The starting design is a helical minibinder of 70 residues, and it has no well-defined position on its target, a staphylococcal protein from Mammaliicoccus (the sequence may cover only one domain). All structures here are modelled, and every statement about binding is a prediction from those models rather than a measurement.

Starting design: SQVAEDRRQIERLLRQLEADPDISEREEKVVRKARRAFEKLGDDEEEVALPLEIILERLQKRQERRRARQ

Target: MFNVVSNQLKQLILVSYYESLDTCAKQLDVKIKAMEEYILYLEQKRQNLFELIEKYTLELDNKYMDKIEDFKITYAKKLEDHDLVWLQKQINMLESDSAKIEETIKRTLDQIAHAVAERSMLTQMNSLL

## Trial 1: Ala34 to Tyr

With binder Ala34 mutated to Tyr, binding to the target is predicted to stay about the same. The tyrosine, on the second helix, hydrogen-bonds to target Asp61 and rests against both it and Met65. Plausible as these contacts look, they bring no clear advantage, and the starting design is kept.

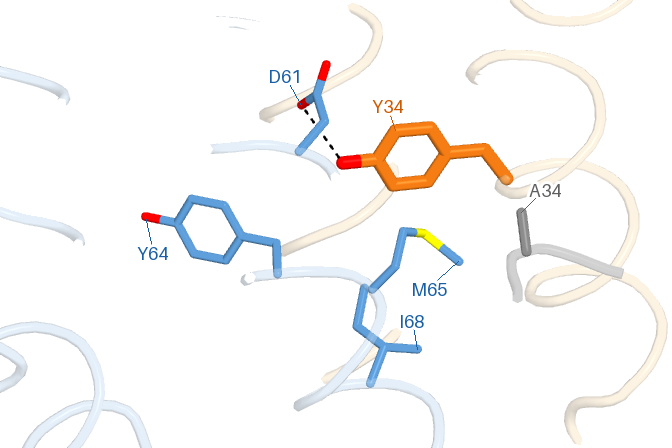
Ala34 to Tyr, with the old side chain in gray, the new one in orange, and target Asp61, Tyr64, Met65 and Ile68 in blue. Here and below, any dashes link polar atoms that lie close in one sampled model; the text goes by what most predictions agree on, which may be fewer bonds.

## Trial 2: Pro51 to Gln

Computationally, the binder carrying Pro51 to Gln binds less favorably than the starting design. Neither version settles on the target, so contacts cannot explain the loss. Proline usually disrupts helices but is tolerated near their beginning, and here it may help shape the start of the third helix. Pro51 stays.

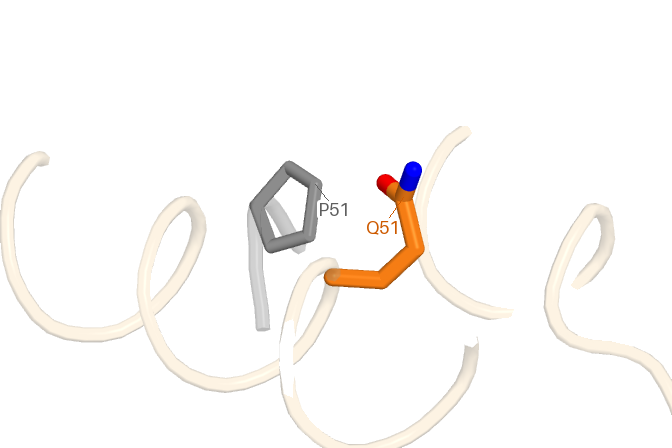
Pro51 to Gln, with the old binder superimposed on the new pose.

## Trial 3: Arg36 to Met and Arg62 to Glu

The binder next takes Arg36 to Met and Arg62 to Glu; relative to the start, predicted binding deteriorates. The mutations, on the second and third helices respectively, remove two positive charges and add a negative one. There is still no reliable placement to interpret, and neither can be blamed alone. Both are dropped.

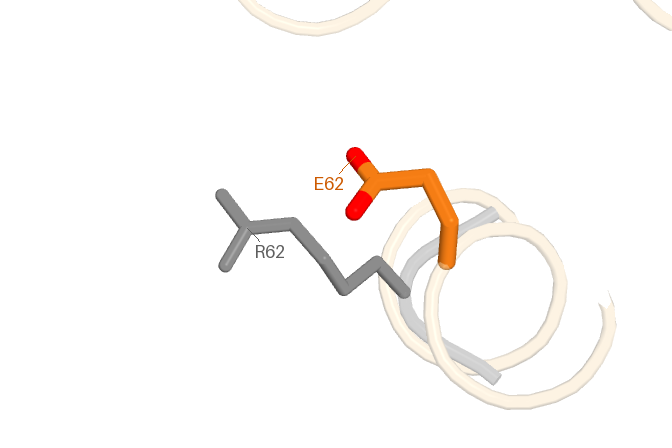
Arg62 to Glu, with the old binder overlaid on the new pose.

## Trial 4: Glu45 to Arg and Arg65 to Lys

For the variant with Glu45 to Arg and Arg65 to Lys, binding is expected to remain much as it is. The first mutation reverses a charge in a binder loop, and the second shortens a basic side chain on the third helix. The binder's position remains uncertain, and the starting design stands.

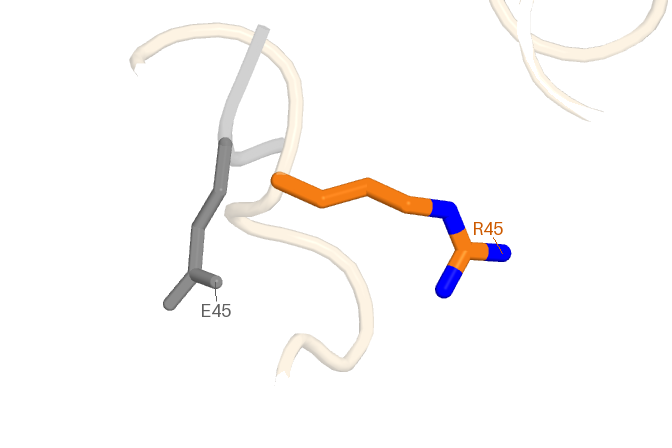
Glu45 to Arg in the double mutant, with the old binder laid onto the new pose.

## Trial 5: Glu45 to Arg

In the model, the binder carrying only Glu45 to Arg binds more favorably than the start. It now adopts a definite pose, with loop residue Arg45 against target Phe71. Arginine's long chain and flat charged head suit an aromatic neighbor, and the charge reversal may also relieve repulsion in this acidic stretch of the binder. By comparison, Lys65 appears to cancel the benefit in the preceding trial. This variant becomes the best design so far.

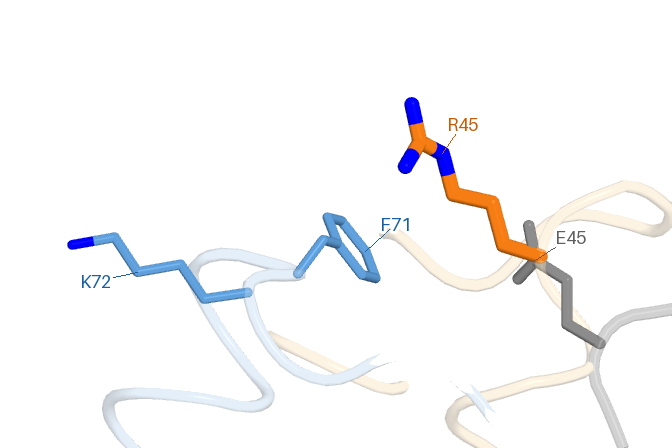
Glu45 to Arg beside target Phe71 and Lys72.

## Trial 6: Arg26 to Lys

The mutation here is Arg26 to Lys; relative to the best design so far, predicted binding is essentially unchanged. From the binder's second helix, either side chain leans on target Leu58. Both offer a hydrocarbon stem with a positive tip, which may be why they are interchangeable. Arg26 is retained.

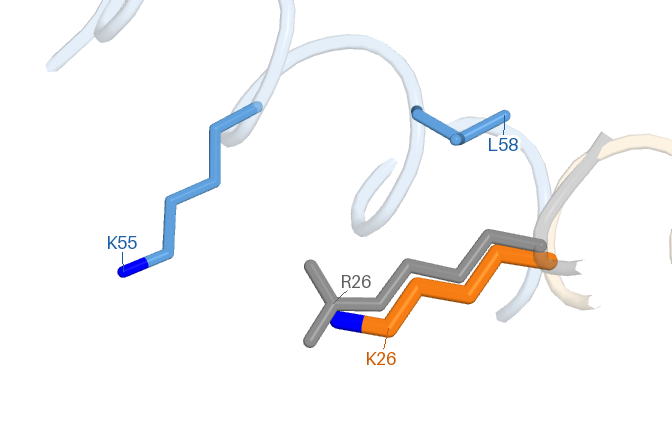
Arg26 to Lys near target Lys55 and Leu58.

## Trial 7: Lys40 to Val and Glu47 to Asp

For the variant with Lys40 to Val and Glu47 to Asp, binding is predicted to weaken. Beforehand, Lys40 on the binder's second helix touches target Phe71, and Glu47 on the third touches target Thr74. Afterward, the binder has no dependable pose. Both replacements are shorter and less suited to a helix, so lost reach or local stability at either site could be responsible. Neither is adopted.

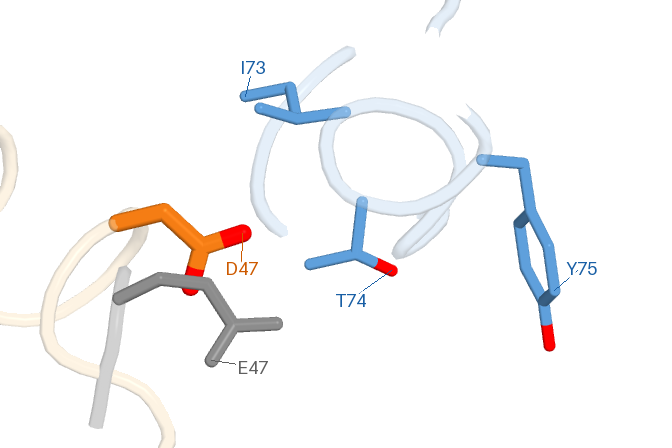
Glu47 to Asp with target Ile73, Thr74 and Tyr75.

## Trial 8: Glu47 to Val and Ile55 to Met

Computationally, the binder carrying Glu47 to Val and Ile55 to Met binds far less favorably than the best design so far. In that design, Glu47 meets target Thr74, while Ile55, also on the third helix, sits against target Asp61, Tyr64 and Met65. The variant can no longer be placed with confidence. Flexible methionine may fit this patch less well than branched isoleucine, but this trial and the last both remove Glu47, so the cause is unresolved. The pair is discarded.

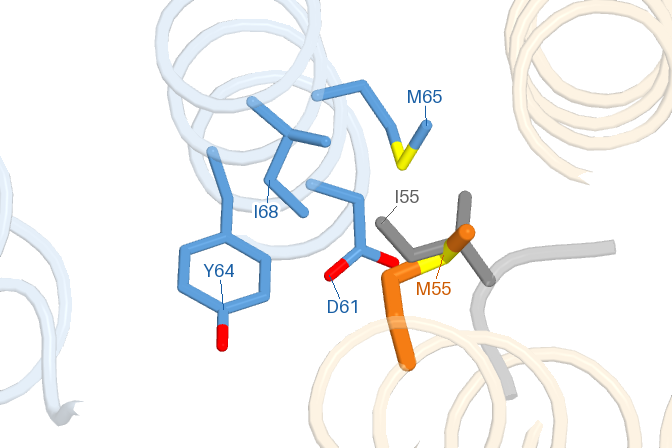
Ile55 to Met among target Asp61, Tyr64, Met65 and Ile68.

## Trial 9: Arg62 to Met

Next comes Arg62 to Met, on the binder's third helix; relative to the best design so far, predicted binding improves. The arginine hydrogen-bonds to the backbone of target Glu54 and lies against Glu54 and Leu58, whereas the methionine only grazes target Leu58 and Asp61.

The pose also shifts. Binder Val30 moves from target Asn62 to Asp61, and binder Ala37 meets target Ile68. Binder Lys33 loses its hydrogen bond to target Asn62, Arg45 leaves target Phe71, and Glu27 approaches the like charge of target Glu54. The gain may come from better overall seating, since methionine's own contacts do not account for it. Met62 is carried forward with Arg45.

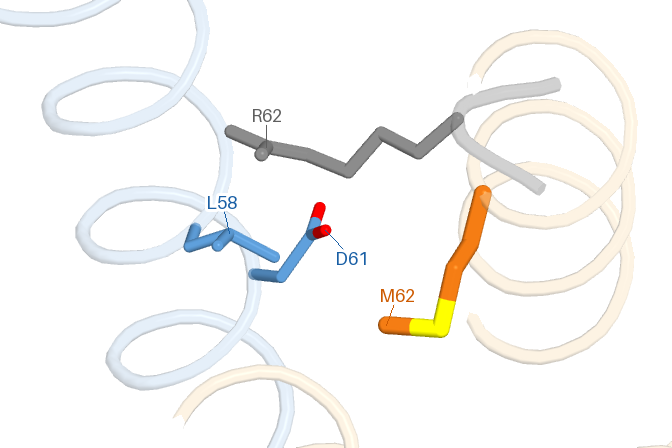
Arg62 to Met near target Leu58 and Asp61, with the old binder superimposed on the new pose.

## Trial 10: Lys29 to Gln and Arg65 to Leu

For the variant with Lys29 to Gln and Arg65 to Leu, binding is predicted to strengthen. Position 29, on the binder's second helix, hardly reaches target Asn62 in either form. On the third helix, Arg65 touches target Thr57 and forms a salt bridge with Asp61; Leu65 instead nestles against target Ile53, Glu54 and Thr57. Covering their nonpolar surfaces plausibly outweighs the lost ion pair.

Elsewhere, binder Lys33 regains its hydrogen bond to target Asn62, Ile55 gains contact with target Met65, and Lys61 forms a salt bridge with target Glu95. Both mutations are kept, though this trial alone cannot divide the credit.

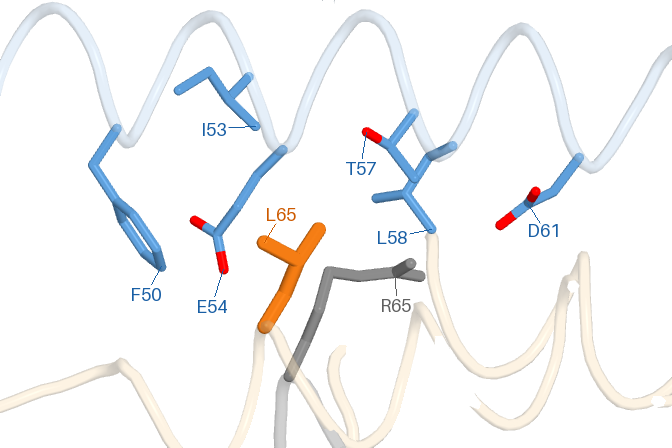
Arg65 to Leu with target Phe50, Ile53, Glu54, Thr57, Leu58 and Asp61.

## Trial 11: Leu65 to Ser

In the model, the binder carrying Leu65 to Ser binds less favorably than the best design so far. Where leucine covers target Ile53, Glu54 and Thr57, serine makes no lasting contact. Binder Ile55, Lys61 and Ala68 also lose their respective target partners Met65, Glu95 and Phe50. A small polar side chain seems unable to hold this stretch of helix against the target, and Leu65 stays.

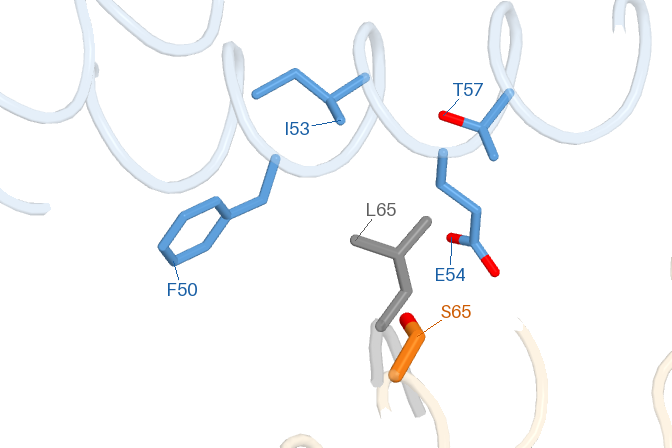
Leu65 to Ser facing target Phe50, Ile53, Glu54 and Thr57.

## Trial 12: Val30 to Ile

The binder's second helix now takes Val30 to Ile; against the best design so far, predicted binding holds about level. Valine touches target Asp61, and the larger isoleucine reaches Leu58 and Asn62 as well. Binder Arg26 also picks up target Asn62, but Ile55 parts from target Met65. The gains and the loss may offset each other, and Val30 remains.

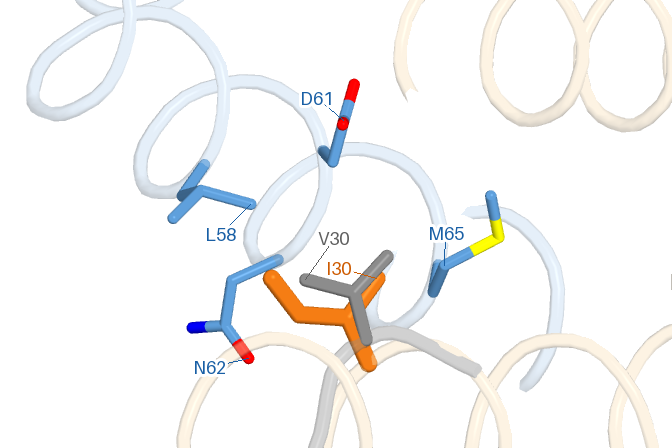
Val30 to Ile beside target Leu58, Asp61, Asn62 and Met65.

## Trial 13: Gln29 to Lys

For the Gln29 to Lys variant, binding is expected to change little. The restored binder lysine, like the glutamine, only brushes target Asn62. This reversal separates the mutations of trial 10 and points to Arg65 to Leu as the source of that gain. The design keeps Gln29.

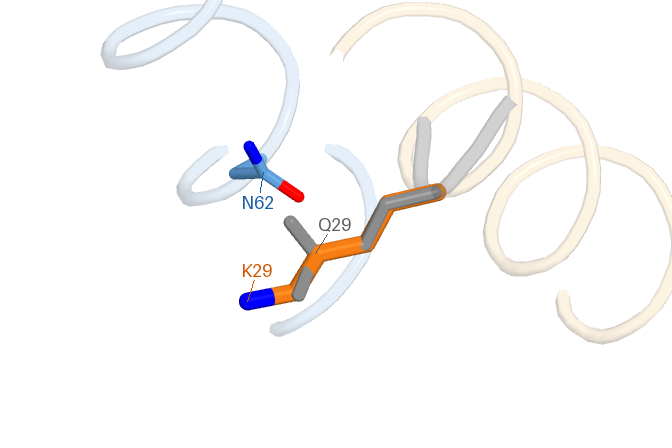
Gln29 to Lys near target Asn62.

## Trial 14: Lys61 to Tyr

Computationally, the binder carrying Lys61 to Tyr binds comparably to the best design so far. This third-helix position trades a salt bridge with target Glu95 for a hydrogen bond to it, and the tyrosine lies against target Thr57 and Glu95. Meanwhile, binder Glu27 loses touch with target Leu58. The two ways of engaging the carboxylate appear roughly equivalent, and Lys61 is retained.

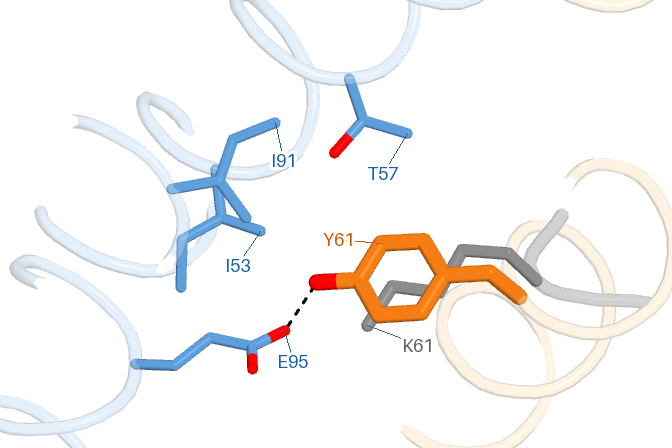
Lys61 to Tyr with target Ile53, Thr57, Ile91 and Glu95.

## Trial 15: Glu57 to Leu

The mutation is Glu57 to Leu, on the binder's third helix; relative to the best design so far, predicted binding is about the same. Neither residue keeps up any contact with the target, so the added hydrophobic surface probably has nothing to cover. Glu57 stays.

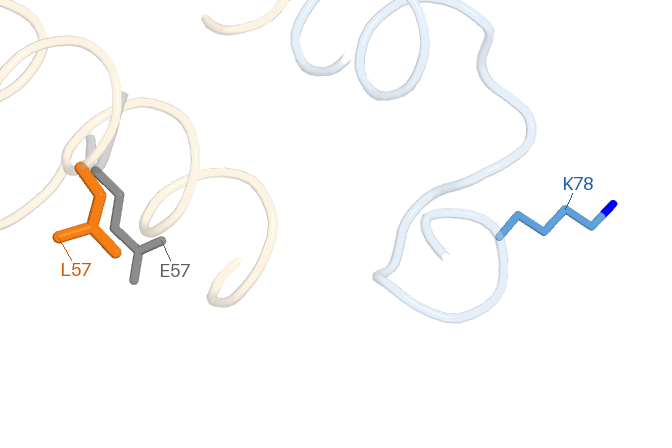
Glu57 to Leu, shown with target Lys78.

## Trial 16: Leu41 to Ala

For the Leu41 to Ala variant, binding is predicted to deteriorate sharply. Leu41, at the end of the binder's second helix, rests on target Ile68, and with alanine there the binder loses its defined pose. A methyl group is probably too short to maintain this hydrophobic contact, although the leucine may also support the binder's own fold. Leu41 is kept.

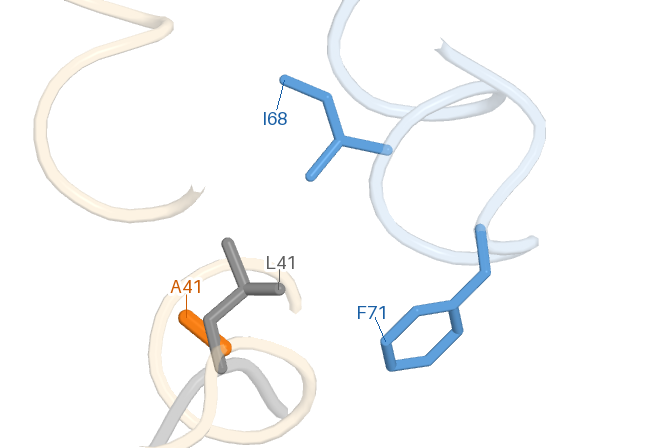
Leu41 to Ala near target Ile68 and Phe71, with the variant laid onto the earlier design's pose.

## The final design and what the target favors

The best design overall is that of trial 10, carrying Lys29 to Gln, Glu45 to Arg, Arg62 to Met and Arg65 to Leu. It is predicted to bind far better than the start, through a confidently modelled interface.

Final design: SQVAEDRRQIERLLRQLEADPDISEREEQVVRKARRAFEKLGDDREEVALPLEIILERLQKMQELRRARQ

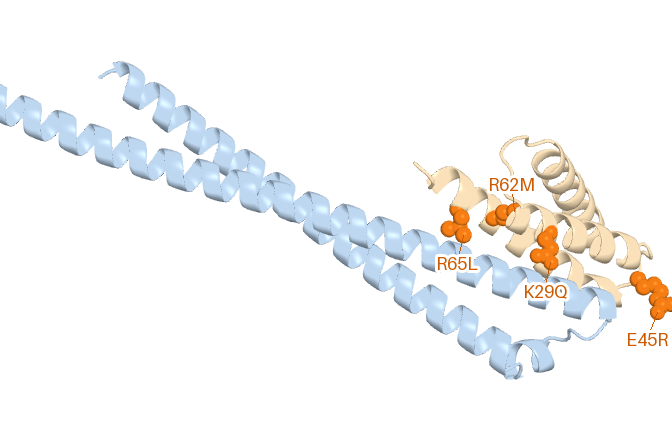
The final complex, with the target in pale blue, the binder in pale orange, and the side chains that differ from the start as orange spheres.

The predictions favor a binder whose second and third helices cover two largely nonpolar patches. At one, binder Ala37, Leu41, Pro51, Ile54 and Ile55 gather around target Ile68, flanked by Ala34 on target Met65 and Leu50 on target Ile73 and Tyr75. At the other, binder Leu65 covers target Ile53 and Thr57, with Ala68 on target Phe50. Positions 41 and 65 give the clearest case for sizeable hydrophobic side chains.

Around these patches, the models favor basic binder residues opposite the target's acids: Lys33 with Asp66, Arg36 and Lys40 with Glu69, Arg58 with Asp61, Lys61 with Glu95, and Arg69 with Glu54. A hydrogen-bonding tyrosine serves about as well at binder position 61. Arginine is preferred to glutamate at 45, and methionine to arginine at 62, although neither is a main contact in the final complex.

The predictions argue against shrinking binder Leu41 or Leu65, replacing Pro51 with glutamine, and making the paired mutations tried at 36 and 62, 40 and 47, or 47 and 55. They give no reward for extra bulk at 30 or 34, or for a hydrophobic residue at 57, where it does not engage the target.